Researcher: The target is protein E6 from Sus scrofa papillomavirus 1: MAERPADLEGLCCRLGIQHSDLLLNCIFCNRHLSVGDLLSFMWKELQIVWRKDWPYGACSPCIKLQAEVQCWRDFHSSVFGETLEKEEGQPLANITVRCTVCWKKLGGYEKIVLVDNGQRFHYIGTGIRGLCLFCLRERQARRRPPPPPSSSSDTDSDEGPETWV

The starting design is an 80-residue minibinder: QNILFDEVLRGYGYGDAEKAAKVLKLLYKLQAELGEESYEFFAKLYDEEEEVSEEEKKRFRKRSRKAVKEVEKKVKKILQ

Modelled complex:
Amino acid sequence: MAERPADLEGLCCRLGIQHSDLLLNCIFCNRHLSVGDLLSFMWKELQIVWRKDWPYGACSPCIKLQAEVQCWRDFHSSVFGETLEKEEGQPLANITVRCTVCWKKLGGYEKIVLVDNGQRFHYIGTGIRGLCLFCLRERQARRRPPPPPSSSSDTDSDEGPETWV
Amino acid sequence: QNILFDEVLRGYGYGDAEKAAKVLKLLYKLQAELGEESYEFFAKLYDEEEEVSEEEKKRFRKRSRKAVKEVEKKVKKILQ
Repeated sequence: MAERPADLEGLCCRLGIQHSDLLLNCIFCNRHLSVGDLLSFMWKELQIVWRKDWPYGACSPCIKLQAEVQCWRDFHSSVFGETLEKEEGQPLANITVRCTVCWKKLGGYEKIVLVDNGQRFHYIGTGIRGLCLFCLRERQARRRPPPPPSSSSDTDSDEGPETWV
Repeated sequence: QNILFDEVLRGYGYGDAEKAAKVLKLLYKLQAELGEESYEFFAKLYDEEEEVSEEEKKRFRKRSRKAVKEVEKKVKKILQ
């Protein structure tokens, strides 16, 4: 057998199927990933986990939970972007940063936004974390005075404002 | 690049739906216990790093690591 595919695109190509036909279980909860979970997994540039010659991914809720668990287990310190560049010895553009909340890999623009807003990066485990744009906006919205029965926007996330993306 | 899975999988099982459900229940209980405190801690670091002392960071690290370690002990027993 050829090498195990490292990502969902490679696995689908190897099997000759589209993502919508892929039956992949979450490594954490053992449920099948929805089409939305598969797209999220690919968007976050996550790699397939192979155990006993069987491929697994991770569903979006489990990714968020595990990202949080990692923060609780492995948080070390926080720094501004200038300090981060100095300590890593390379430009911010070349430093891989994953979202603190959702594990999305930050793009170059997202890292620039963190610096421009005076935001910090976190050393957590062996990785570097920061907020992606979506999670940054959610945090900023949550910092408004808490409404009494705060209905999180997650109950109507599919019907957000037209200009919201 | 998949550091999340490598580090987390050190203590978590897979392939057994009943055991996986028990582990997840423990982790969601931990989230209910620590989630708001953790959110507020990281919110301070996000916006107000100069107001978070090294002692407060040390206390957060110590408390959160202890809570995770206690859950991981229960997870190990479930997965045996």

Where does it sit?

Modeller: All structures and outcomes here come from computation, not measurement. The binder's first helix lies near target Phe28 and Trp103. Its second runs along target Leu65, Glu68, Trp72 and Phe75 toward His122 and Arg139, and its third meets Trp72 through His76. This design is our first template, the running best against which replacements are compared.

Researcher: How do Leu34 to Val, Phe42 to Tyr and Glu49 to Asn together change affinity?

Modeller: They probably lower it. Binder residue 34 still touches target Trp72, and loop residue 49 stays clear. Tyr42 keeps target Cys71, Phe75 and His122 but loses Ile124. A hydroxyl may suit that largely nonpolar pocket poorly, though no replacement is isolated.

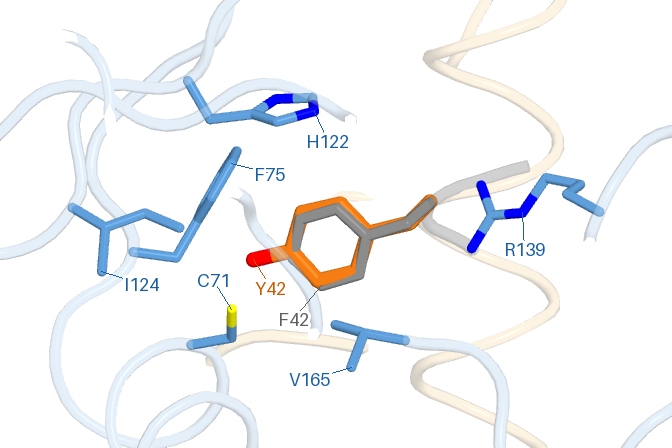
Phe42 to Tyr near target Cys71, Phe75, His122 and Ile124, with the old side chain gray, the new orange and target residues blue. Throughout, dashed lines are the polar contacts of just the one model drawn; the discussion ignores those that don't recur across predictions.

Researcher: If we introduce Val8 to Ser and Gln31 to Arg, should the binder improve?

Modeller: Yes, improvement is expected, and this becomes the template. In the second helix, Arg31 turns a hydrogen bond with target Glu68 into a salt bridge and still lies against Trp72. In the first, Ser8 gives up valine's contact with target Phe28. The charge pair is a plausible cause, but the replacements come together.

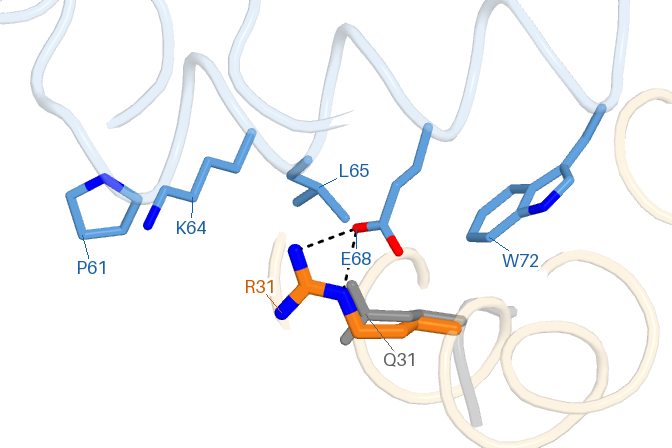
Gln31 to Arg near target Leu65, Glu68 and Trp72.

Researcher: Should I expect Asp16 to Ile, Arg31 to Leu and Tyr39 to Arg to boost binding?

Modeller: No, expect a steep decline. Leu31 touches target Leu65, Glu68 and Trp72 but cannot form the salt bridge. Arg39 pairs with Glu68 instead, abandoning tyrosine's packing against target Arg139 and Arg142. Loop residue 16 loses only a faint contact. Either larger loss could matter.

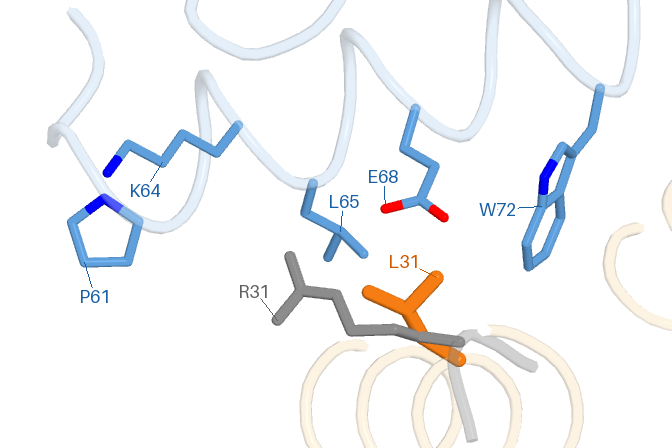
Arg31 to Leu near target Leu65, Glu68 and Trp72.

Researcher: Predict the direction in which Ala43 to Gly shifts affinity.

Modeller: Neither direction; it is likely unchanged. The alanine, in the second helix, only grazes target Arg139 and Arg143, and glycine still grazes Arg139. The methyl group seems to add little.

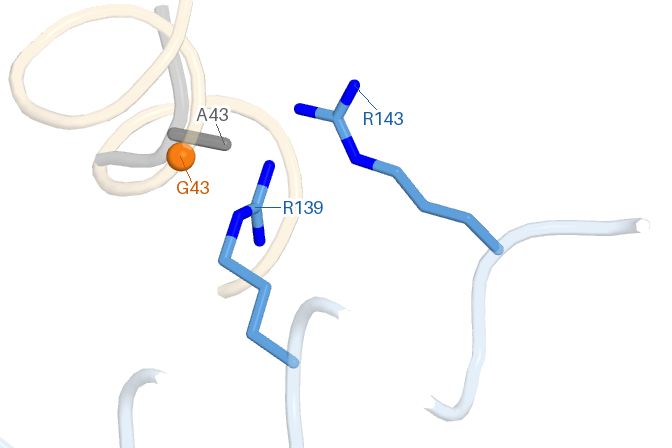
Ala43 to Gly near target Arg139 and Arg143.

Researcher: Would skipping the pairing of Phe42 to Asp and Leu45 to Tyr mean missing a better binder?

Modeller: No, predicted binding declines. Both original side chains rest on target Phe75 and His122, while neither new one holds a steady contact. Binder Ser38 and Phe41 also lose their hold. This patch appears to favor well-fitted nonpolar groups over charge or added bulk.

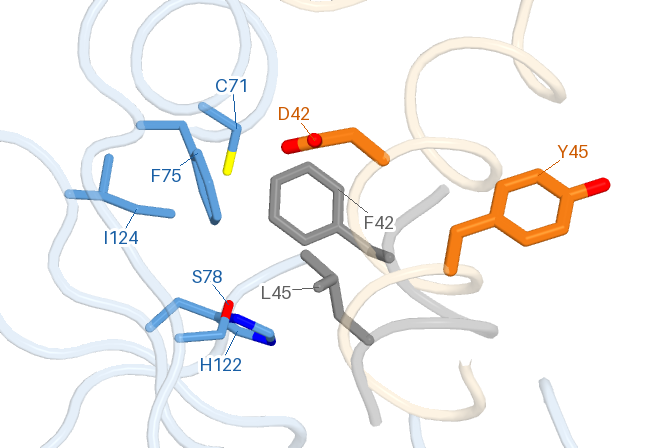
Phe42 to Asp and Leu45 to Tyr near target Phe75, His122 and Ile124.

Researcher: With Leu9 to Thr, Leu34 to Pro and Glu49 to Gly, is affinity lost or gained?

Modeller: A large loss is predicted, and the binder has no reliable placement, so contacts cannot explain it. Proline may disrupt the second helix where Leu34 meets target Trp72. Binder Leu9 and Glu49 have little or no target contact in the template, but their replacements could contribute too.

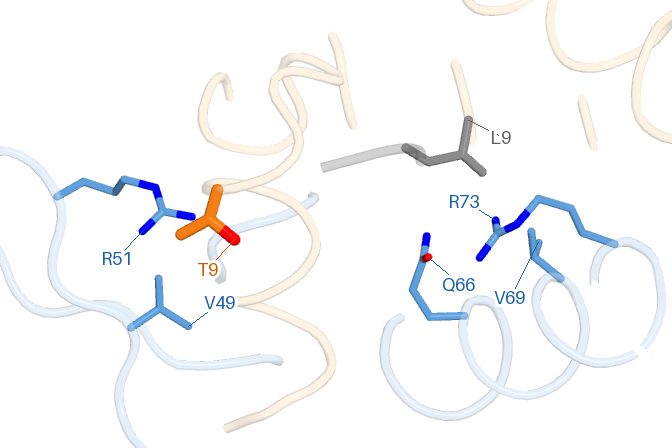
Leu9 to Thr, overlaid on the template's pose, near target Gln66, Val69 and Arg73.

Researcher: How do Gln1 to Tyr, Glu7 to Phe and Arg61 to Met change affinity?

Modeller: They probably leave it unchanged. Tyr1 reaches target Gln70 and Trp103, and Phe7 meets Phe28, Gln66 and Gln70, where neither predecessor holds on. Met61, in the third helix, keeps target Phe75 but loses a hydrogen bond to the His76 backbone. Gains and losses may cancel.

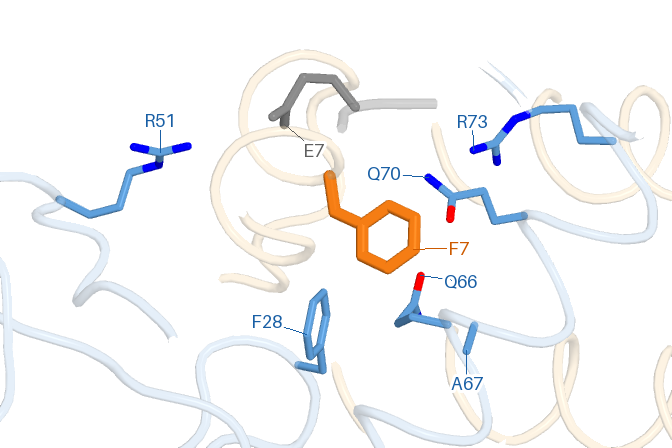
Glu7 to Phe near target Phe28, Gln66 and Gln70.

Researcher: Would introducing Asp6 to Glu and Ser38 to Arg improve the binder?

Modeller: No, expect a large decline. Glu6 loses a faint touch on target Arg73. Arg38 gains a salt bridge with target Glu68 but forfeits serine's hydrogen bond to Trp72. A small polar group may fit this second-helix position better, although two residues change.

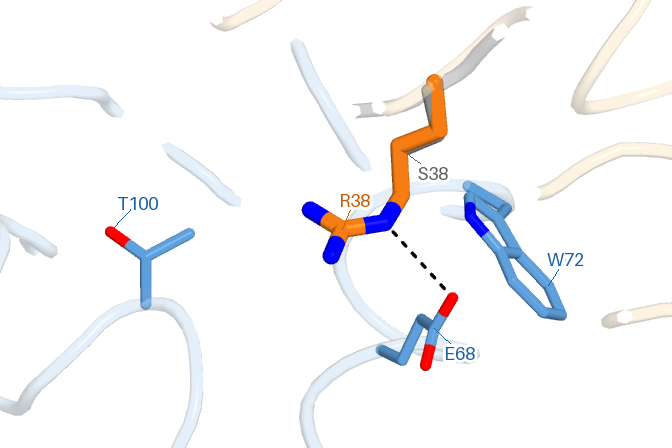
Ser38 to Arg near target Glu68 and Trp72.

Researcher: Is a boost likely from Leu4 to Thr, Glu40 to Asp and Phe41 to His?

Modeller: No, predicted binding falls sharply. Leu4 nestles among target Ile63, Gln66 and Trp103, whereas threonine merely brushes Trp103. His41 loses phenylalanine's contact with target Phe75, and the binder shifts position. Asp40 gains a salt bridge with target Arg142, apparently too little to offset the lost nonpolar packing.

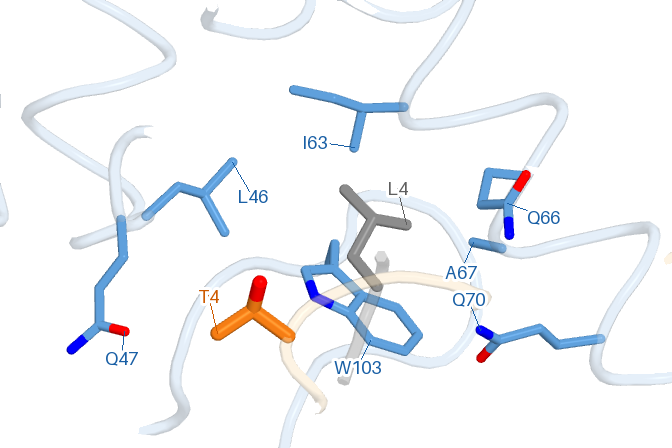
Leu4 to Thr near target Ile63, Gln66 and Trp103.

Researcher: Which way does Ser38 to Pro shift affinity?

Modeller: Downward, and likely by a lot. Proline still touches target Trp72 but loses the hydrogen bond, as arginine does, and binder Phe42 slips off target His122. This lone replacement suggests the serine matters, though proline may also distort the helix.

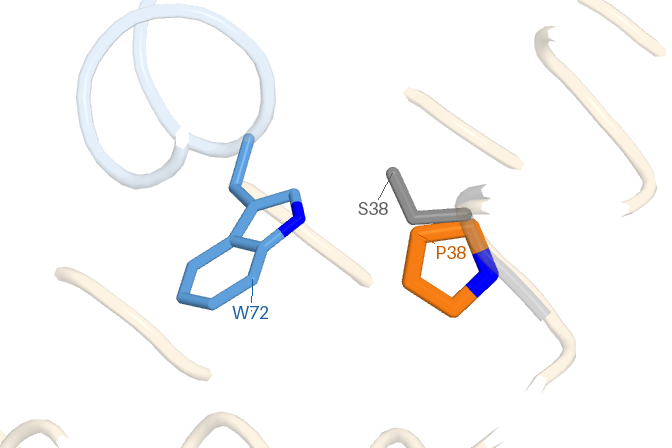
Ser38 to Pro beside target Trp72.

Researcher: If I leave out Gly15 to Glu, do I miss a better binder?

Modeller: No, it is predicted to bind about the same. The glycine, in the first loop, skims target Asn30, while glutamate forms a salt bridge with Lys52. Charge pairs on flexible loops often add little, because water competes for them.

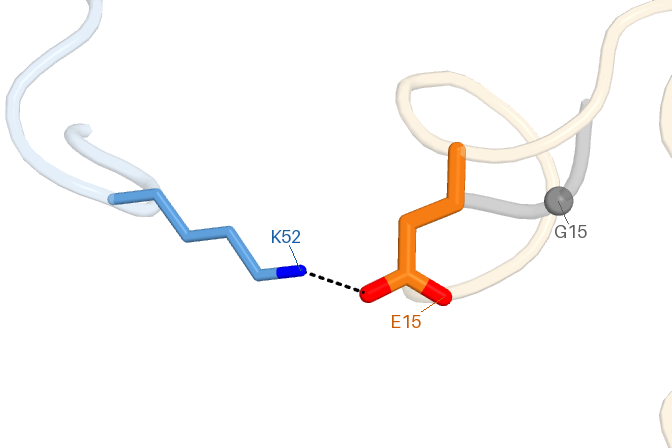
Gly15 to Glu near target Lys52, with the old binder overlaid on the new pose.

Researcher: Does the Ala17 to Gln variant lose or gain affinity?

Modeller: Neither, in the prediction. At the start of the second helix, glutamine turns a faint contact with target Asn30 into a hydrogen bond. Binder Ile3 and Leu4 also trade contacts, with no evident net benefit.

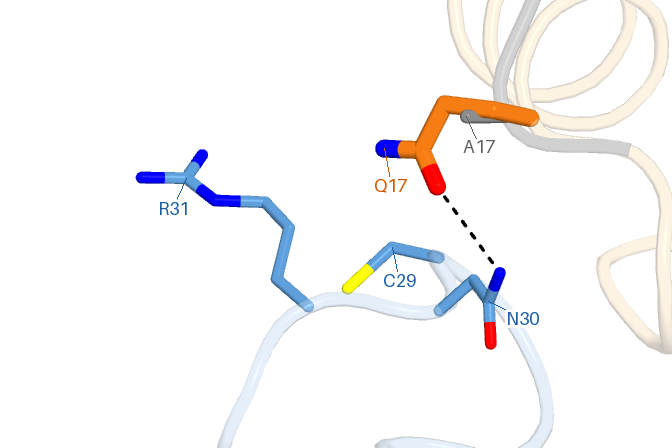
Ala17 to Gln near target Cys29 and Asn30.

Researcher: How does Tyr46 to Asp change affinity?

Modeller: It probably raises it, and this becomes the template. At the second helix's end, tyrosine hydrogen-bonds to target Thr100 and leans on Arg120, His122, Leu131 and Arg139. Aspartate instead forms a salt bridge with Arg139, a hydrogen bond with His122 and a backbone hydrogen bond with Gln119. Binder Phe42 and Ala43 also gain contacts with Arg139. A short acid seems to suit this basic patch better than a ring.

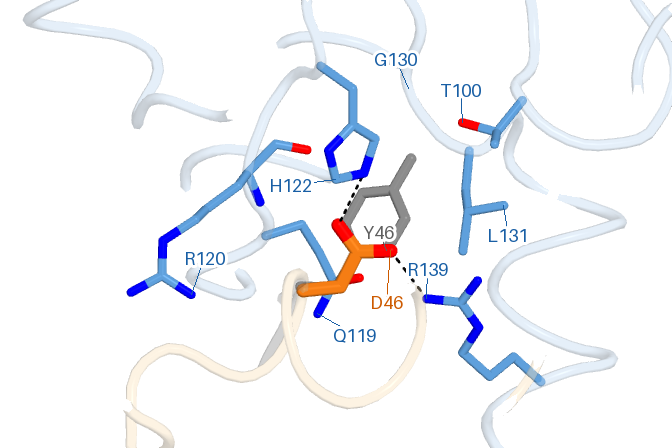
Tyr46 to Asp near target Gln119, His122 and Arg139.

Researcher: If we introduce Asp6 to Trp and Leu9 to Gly, should we expect improvement?

Modeller: No, expect no meaningful change. Trp6 trades a salt bridge with target Arg73 for nonpolar contacts including Ile27, Phe28 and Val49. Residue 9 touches the target only lightly either way, and binder Phe5 and Tyr12 lose packing. The first helix seems to be exchanging one fit for another.

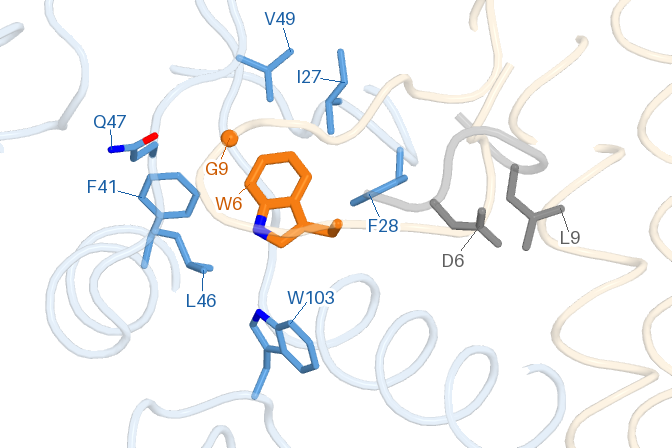
Asp6 to Trp and Leu9 to Gly near target Ile27, Phe28 and Val49, with the old binder overlaid on the new pose.

Researcher: Should Tyr28 to Phe, Arg31 to Ile and Glu48 to Ala boost binding?

Modeller: No, expect a decline. Phe28 loses tyrosine's contact with target Leu65, while loop residue 48 keeps target Gly118. Ile31 touches target Leu65 and Trp72 but, like leucine earlier, cannot pair with Glu68. That repetition supports a positive charge here without isolating it.

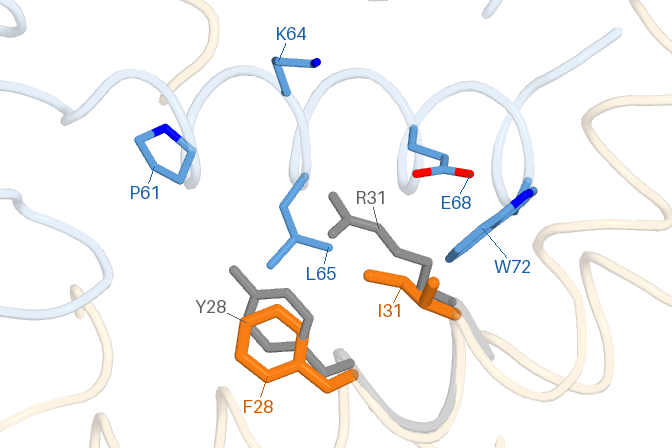
Arg31 to Ile and Tyr28 to Phe near target Leu65, Glu68 and Trp72.

Researcher: Predict the direction for Gly11 to Arg, Tyr14 to Thr and Gly15 to Glu together.

Modeller: Upward; affinity likely rises, and this becomes the template. Thr14 gives up tyrosine's packing on target Arg51, and its backbone hydrogen-bonds to Ile27 and Asn30. Glu15, formerly a glycine scarcely in contact, pairs with target Arg51 and Lys52 and rests on Tyr56. Arg11 newly meets target Arg73 despite their like charges. Glu15 alone makes no predicted difference on an earlier template, so the loop may need these changes in combination.

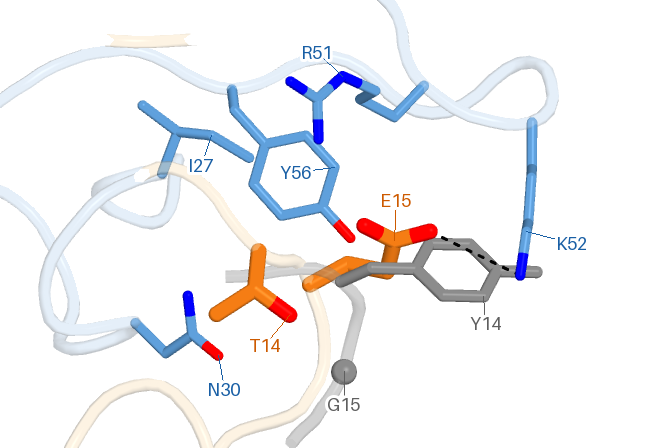
Gly15 to Glu and Tyr14 to Thr near target Ile27, Asn30, Arg51 and Lys52.

Researcher: Would omitting Leu4 to Ile mean missing a better binder?

Modeller: No, predicted binding is about the same. Isoleucine keeps target Trp103 and adds packing and a backbone hydrogen bond with Gln70. Either nonpolar isomer appears to serve.

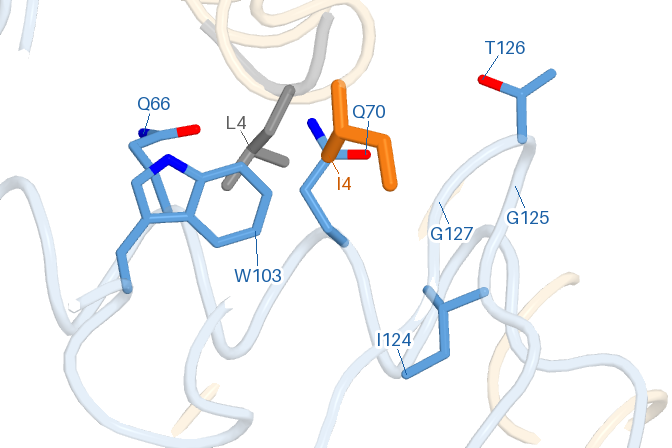
Leu4 to Ile near target Gln70 and Trp103.

Researcher: Does Ala20 to Thr lose or gain affinity?

Modeller: Neither is predicted. Both side chains rest on target Cys29 from the second helix. Binder Leu9, Thr14 and Glu15 each lose a polar contact, so those particular bonds may be dispensable.

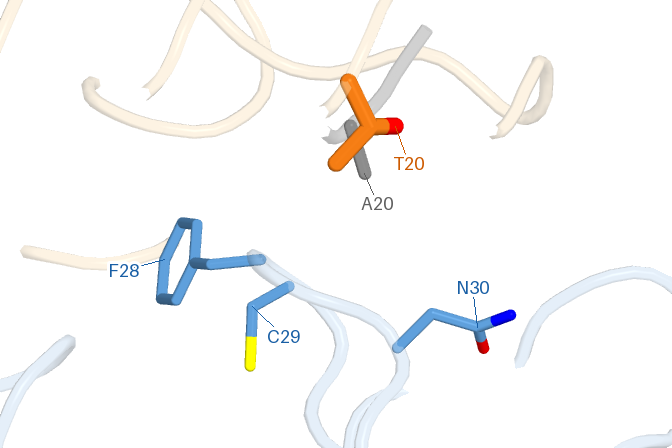
Ala20 to Thr near target Phe28, Cys29 and Asn30.

Researcher: Which design is best overall?

Modeller: The last template, which carries Val8 to Ser, Gly11 to Arg, Tyr14 to Thr, Gly15 to Glu, Gln31 to Arg and Tyr46 to Asp. It is predicted to bind far better than the start, with a confidently modelled interface: QNILFDESLRRYGTEDAEKAAKVLKLLYKLRAELGEESYEFFAKLDDEEEEVSEEEKKRFRKRSRKAVKEVEKKVKKILQ

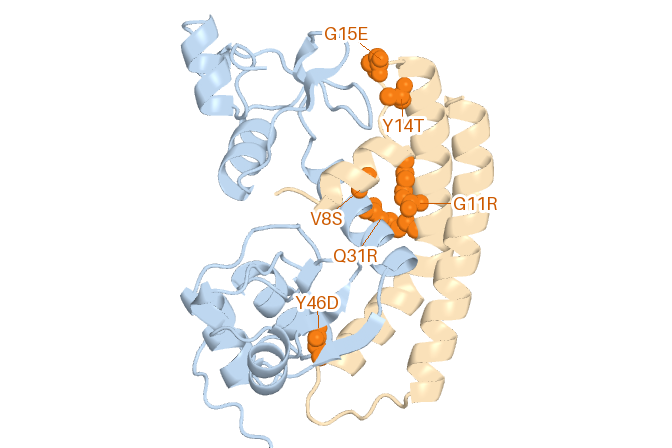
The final complex, with the target pale blue, the binder pale orange and side chains changed from the start as orange spheres.

Researcher: What does this target want from a binder?

Modeller: The predictions favor nonpolar side chains at binder positions 41, 42 and 45 against target Phe75 and its neighbors, leucine or isoleucine at 4 against Trp103, and serine at 38 bonding to Trp72. They favor an acid at 46 facing target Arg139, the one gain traced to a single replacement. With less certainty, they favor arginine at 31 facing target Glu68, and Thr14 with Glu15 near target Ile27, Arg51 and Lys52.

They disfavor proline in the second helix's binding face, polar groups at 42 and removal of the charge at 31, though much of that evidence comes from combined replacements. Extra contacts around the edges often bring no predicted gain.